Target, a VOC domain-containing protein from the Terrabacteria group (possibly a single domain of it): MALDVAMITVDCTDPDMLADWWANAVGGDVNAVAPGEFVMVTRQGAPALGFQRVPDPTPGKNKVHLDLHTPDKEAEVARLVGLGARETGRHSFGPDFDWVVLADPEGNAFCVAGG

Starting nanobody (VHH, 126 residues): EVQLVESGGGLVQPGGSLRLSCAASGFTFKGFDLIHWVRRAPGKGEELVARIFLWNDITYYADSVKGRFTISADISKNTAYLQMNSLRVEDTAVYYCAREDLSNSKSSSNDDNIHWGQGTLVTVSS

The site lies mostly on β-strands of the target and is largely hydrophobic. In CDR1, binder Phe32 rests against target Ala6, Met40 and Ala48, and binder Leu34 against target Val33. In CDR2, binder Phe53 covers target Val33, Phe38 and Met40, while binder Arg51 hydrogen-bonds to the backbone of target Ala32 and Val33. The same loop places Trp55 on target Ala6 and Met7, Ile58 on target Phe38, and Tyr60 on target Ala34 and Pro35. In CDR3, binder Glu100 hydrogen-bonds to target Asn31, and binder Leu102 lies against target Asn31 and Met40.

All structures and binding effects described here are computed, and none is measured. Residues are numbered sequentially along each chain, without an antibody numbering scheme. Mutations are made in the binder, and each mutant is compared with the parent sequence, meaning the best design up to that point.

The R51Q/S105G mutant is predicted to bind more weakly than the starting sequence. Binder Gln51 keeps the hydrogen bond to the backbone of target Val33 but loses that to Ala32, and the bond from binder Glu100 to target Asn31 also disappears. Binder residue 105 only grazes the target as either serine or glycine. The shorter reach of glutamine is a plausible cause, although the two mutations are not separated.

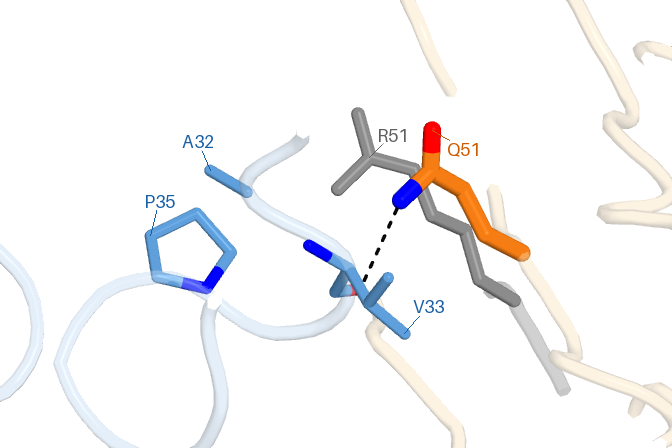
R51Q near target Ala32, Val33 and Pro35, with the old side chain in gray, the new one in orange and target residues in blue. Here and below, any dashes link polar atoms that lie close in one sampled model; the text follows the consensus of the predictions, so the two can differ.

F32R is predicted to weaken binding greatly. Binder Phe32 sits against target Ala6, Met40 and Ala48, whereas the arginine mutant cannot be placed on the target with confidence. These nonpolar side chains probably offer nothing to repay the cost of removing water from a charged group.

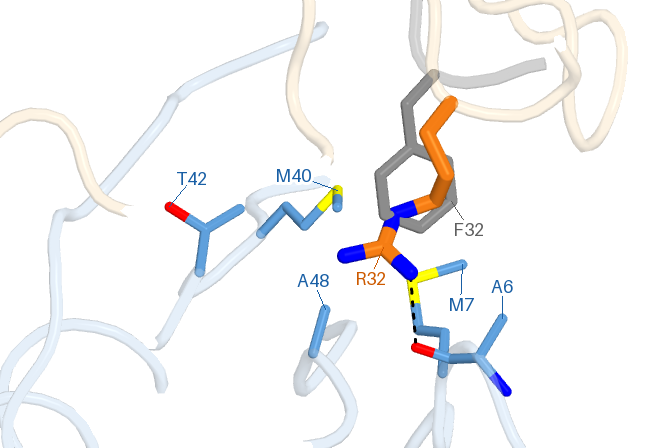
F32R with target Ala6, Met7, Met40, Thr42 and Ala48.

F53H is predicted to be strongly deleterious. The parent's Phe53 lies across target Val33, Phe38 and Met40, and no reliable binding mode emerges with histidine in its place. Histidine retains a flat ring but adds polar nitrogens, which likely suit this hydrophobic patch poorly.

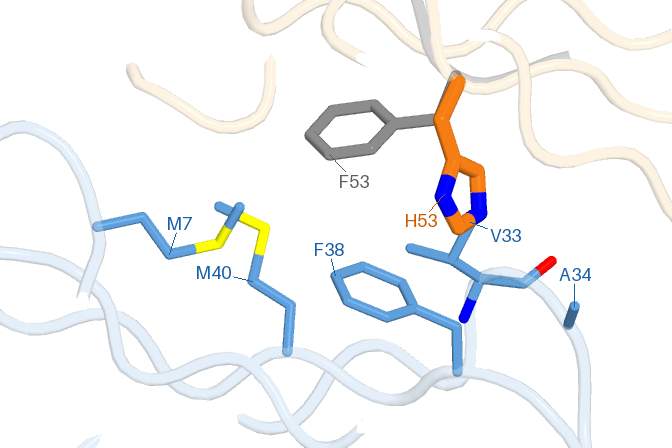
F53H, laid onto the parent's pose, with target Met7, Val33, Ala34, Phe38 and Met40.

The F32Y mutant is expected to be a much weaker binder. It adds only a hydroxyl to the ring that meets target Ala6, Met40 and Ala48, yet the modelled complex becomes uncertain. Together with F32R, this suggests a spot with little tolerance for extra length or polarity.

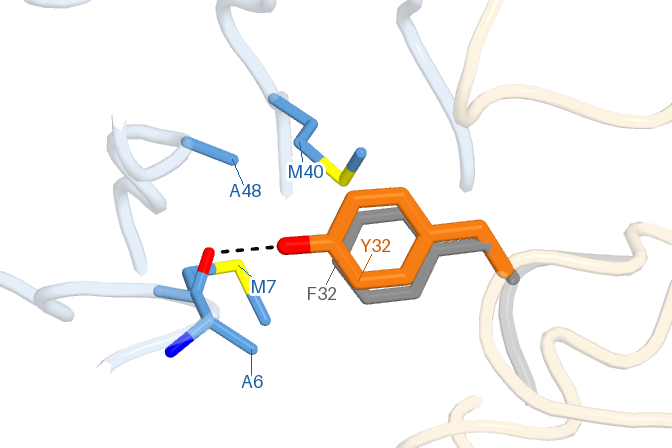
F32Y with target Ala6, Met7, Met40 and Ala48.

Combining I58E and L102T is predicted to weaken binding severely. In the parent, binder Ile58 contacts target Phe38, and binder Leu102 contacts target Asn31 and Met40; the mutant has no dependable pose. Each mutation puts a more polar side chain into a packing position, so either or both could be responsible.

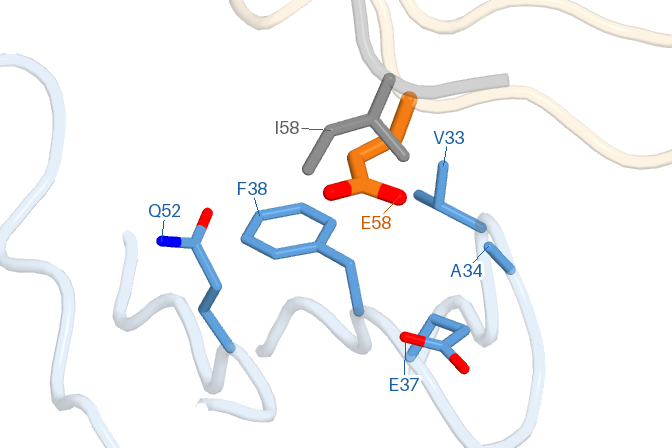
I58E with target Val33, Ala34, Glu37, Phe38 and Gln52.

The S105Q/K106F pair is predicted to be neutral, and the starting design remains the parent sequence. Binder Ser105 and Lys106 only brush the target, around Asp29, and neither replacement forms a lasting contact. There appears to be little lost and nothing gained.

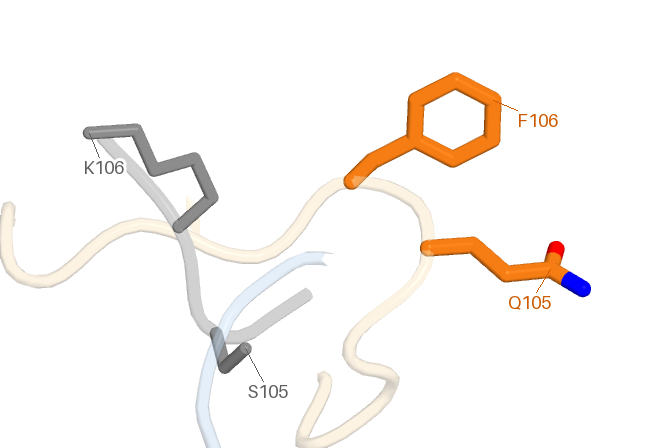
S105Q and K106F, with the parent laid onto the mutant's pose and no target residue close enough to be drawn.

F53L is predicted to strengthen binding and is carried into the parent sequence. Binder Leu53 stays against target Val33 and Met40 but gives up target Phe38. Elsewhere, binder Ile58 gains contact with target Val33, the backbone of binder Leu102 hydrogen-bonds to target Thr42, and binder Glu100 loses its bond to target Asn31. A smaller nonpolar side chain may let the surrounding loops settle more favorably. Set beside F53H, the result suggests that hydrophobicity matters more here than an aromatic ring.

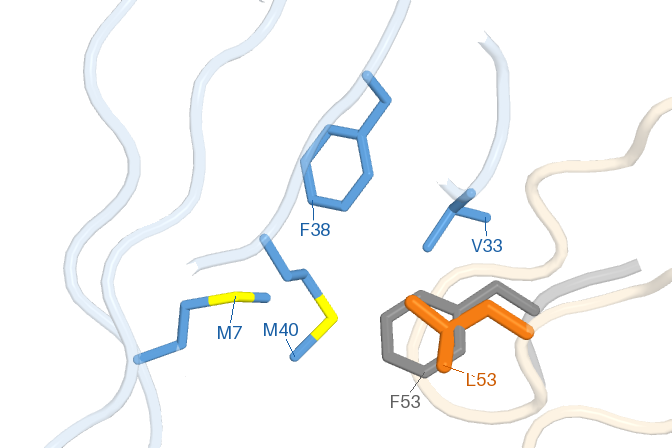
F53L with target Met7, Val33, Phe38 and Met40.

On this new parent, the F32Y/S105D mutant is predicted to bind far more weakly. Its position on the target is unresolved, so the packing of binder residue 32 against target Ala6, Met40 and Ala48 cannot be followed. Binder Ser105 has no stable contact to lose, and F32Y alone has a similar effect on the starting design, making the tyrosine the likelier cause.

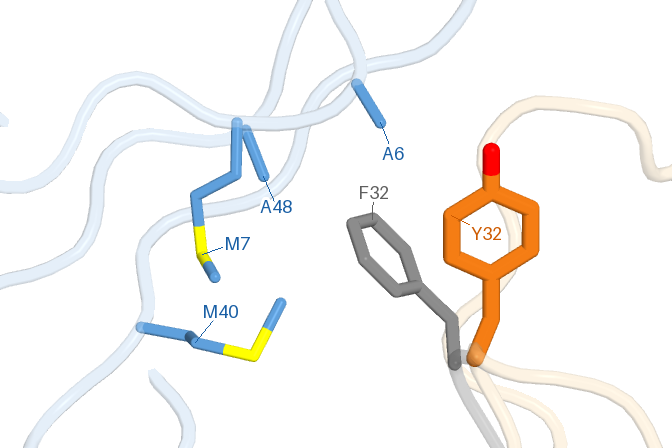
F32Y in the double mutant, with target Ala6, Met7, Met40 and Ala48.

S107N is predicted to leave binding essentially unchanged and is not retained. Neither serine nor asparagine at binder position 107 engages the target consistently. The neighboring binder Lys106 comes to rest against target Asp29, apparently with little net effect.

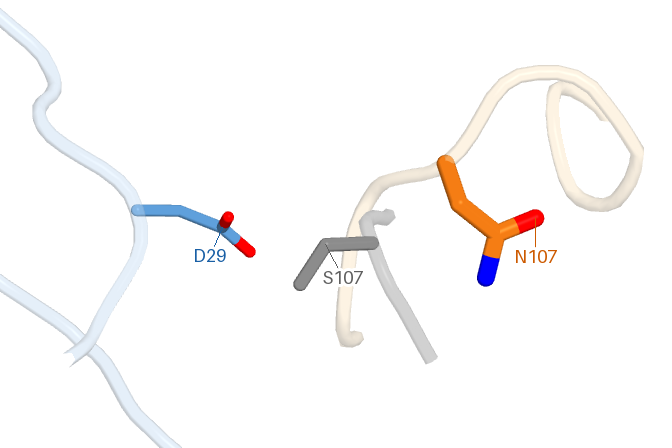
S107N with target Asp29.

The I58L/T59N pair is predicted to be highly deleterious. Binder Leu58 touches target Val33 and Phe38 just as isoleucine does, and binder residue 59 remains at the margin of target Ala34. The contacts do not explain the result. Both mutations remove a β-branched residue, a type that favors extended backbone, so an effect on the nanobody's own conformation is possible.

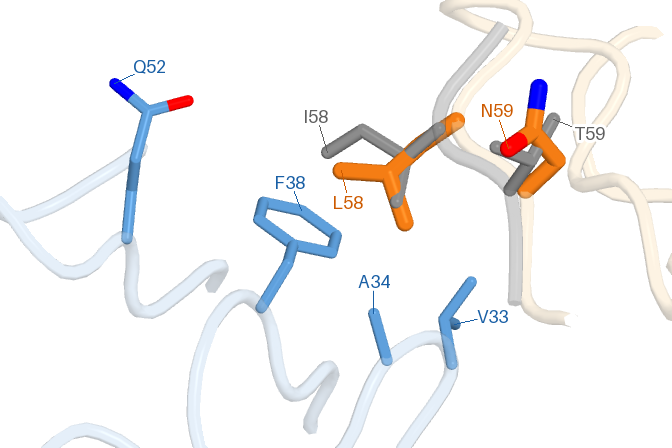
I58L and T59N with target Val33, Ala34, Phe38 and Gln52.

The S105P/N113R mutant is predicted to bind more tightly, and both mutations join F53L in the parent sequence. Neither original residue has a persistent target contact. Now binder Pro105 lies against target Gln44, and binder Arg113 hydrogen-bonds to target Asn31. Binder Lys106 also contacts target Asp29 and bonds to the backbone of target Val30. Proline may restrain CDR3 in a useful shape while the long arginine reaches a polar partner, but their separate contributions are unknown.

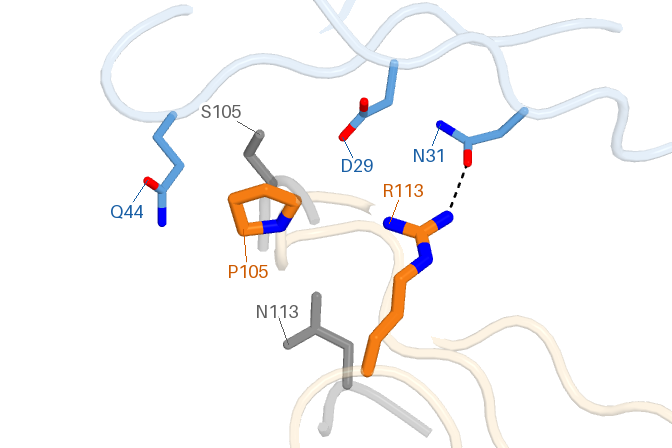
S105P and N113R with target Asp29, Asn31 and Gln44.

N56M is predicted to weaken binding. Binder Asn56 scarcely reaches target Phe38, whereas methionine packs against it, so the contacts alone do not account for the loss. Asparagine may better suit the backbone of the CDR2 turn, or ordering a flexible methionine may cost more than the added contact returns.

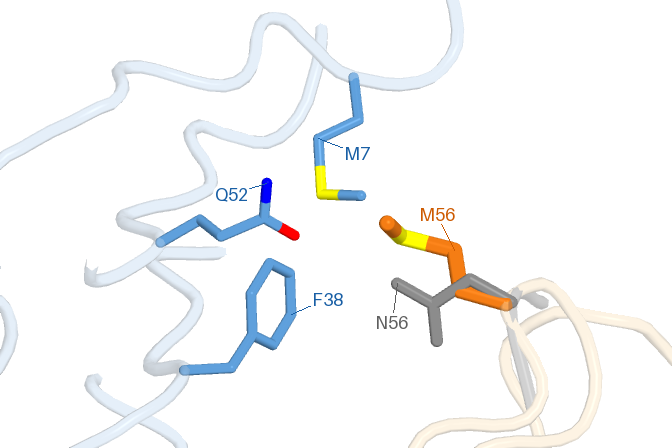
N56M with target Met7, Phe38 and Gln52.

The W55I/N104V mutant is expected to be a stronger binder and becomes the parent sequence. Binder Trp55 packs against target Ala6 and Met7, which Ile55 only skims, and binder residue 104 stays in marginal contact with target Asp29. No new interaction explains the gain. Relief of crowding by the bulky indole and a change in the preferred shape of CDR3 are both possible, and neither mutation can be credited alone.

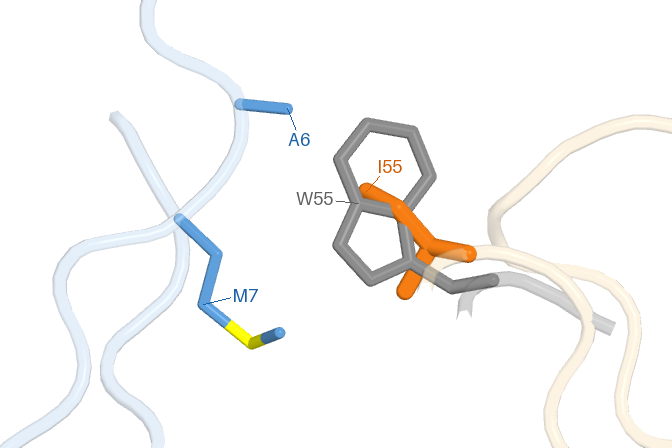
W55I with target Ala6 and Met7.

Together, L34I and R51I are predicted to be deleterious. Binder residue 34 keeps its contact with target Val33, but the side chain of binder Ile51 cannot replace the arginine's hydrogen bonds to the backbone of target Ala32 and Val33, and it hardly reaches the surface. Loss of these bonds is the likelier cause, in line with the mutant containing R51Q, though L34I may contribute.

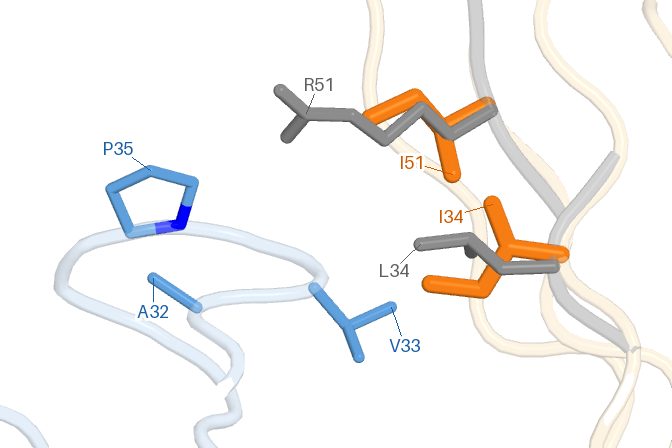
R51I and L34I with target Ala32, Val33 and Pro35.

The R51Y/S103R mutant is predicted to bind much more weakly. Binder Tyr51 hydrogen-bonds to the backbone of target Val33 but not Ala32. The backbone bond from binder Ser103 to target Gln44 is lost, leaving binder Arg103 with only glancing contacts. Binder Tyr60 also loses its packing against target Ala34 and Pro35, while binder Ile55 gains contact with target Met7. The pair seems to disturb CDR2 and CDR3 at once, and the effect cannot be assigned to one mutation.

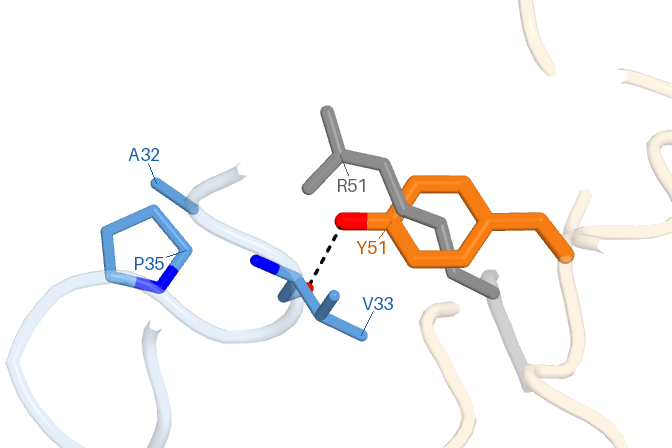
R51Y with target Ala32, Val33 and Pro35.

The best design overall carries F53L, W55I, N104V, S105P and N113R. It is predicted to bind much more tightly than the starting nanobody, and its interface is modelled with confidence.

Final sequence: EVQLVESGGGLVQPGGSLRLSCAASGFTFKGFDLIHWVRRAPGKGEELVARILLINDITYYADSVKGRFTISADISKNTAYLQMNSLRVEDTAVYYCAREDLSVPKSSSNDDRIHWGQGTLVTVSS

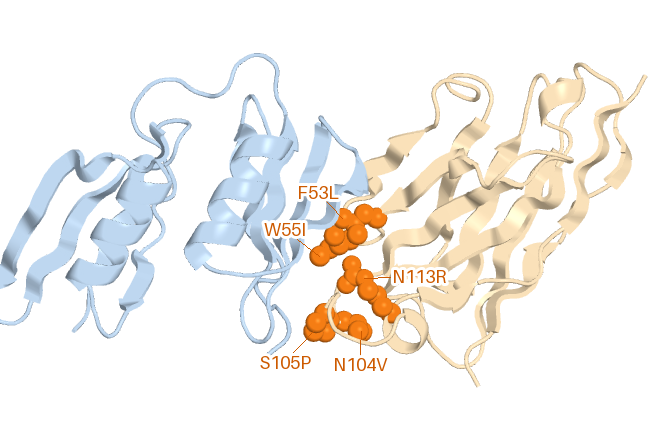
The final complex, with the target in pale blue, the binder in pale orange and side chains that differ from the start as orange spheres.

Against this target, the predictions favor well-fitted nonpolar side chains over the patch formed by target Val33, Phe38 and Met40 and the nearby Ala6 and Ala48. Of the residues tried, phenylalanine does best at binder position 32 and leucine at position 53, the clearest preferences because single mutants support them. Binder Leu34, Ile58, Tyr60 and Leu102 complete the packing, although their roles are not tested individually. A large aromatic residue appears unnecessary at binder position 55, at least alongside Val104.

Around this core, the predictions favor hydrogen bonds, many involving backbone. Binder position 51 appears to need a long donor such as arginine, which reaches both target Ala32 and Val33. In the favored CDR3, the backbones of binder Leu102 and Ser103 bond to target Thr42 and Gln44, respectively, and binder Lys106 engages target Asp29 and Val30. Binder Pro105 and Arg113, introduced together, add contacts with target Gln44 and Asn31.

The predictions disfavor polar or charged groups at binder positions 32 and 53, even a single hydroxyl at 32, as well as methionine at position 56. Every mutant that replaces binder Arg51 or Ile58 is also predicted to bind more weakly, though each carries a second mutation. Neither a conservative substitution nor an added hydrophobic contact is enough to ensure a favorable prediction at this site.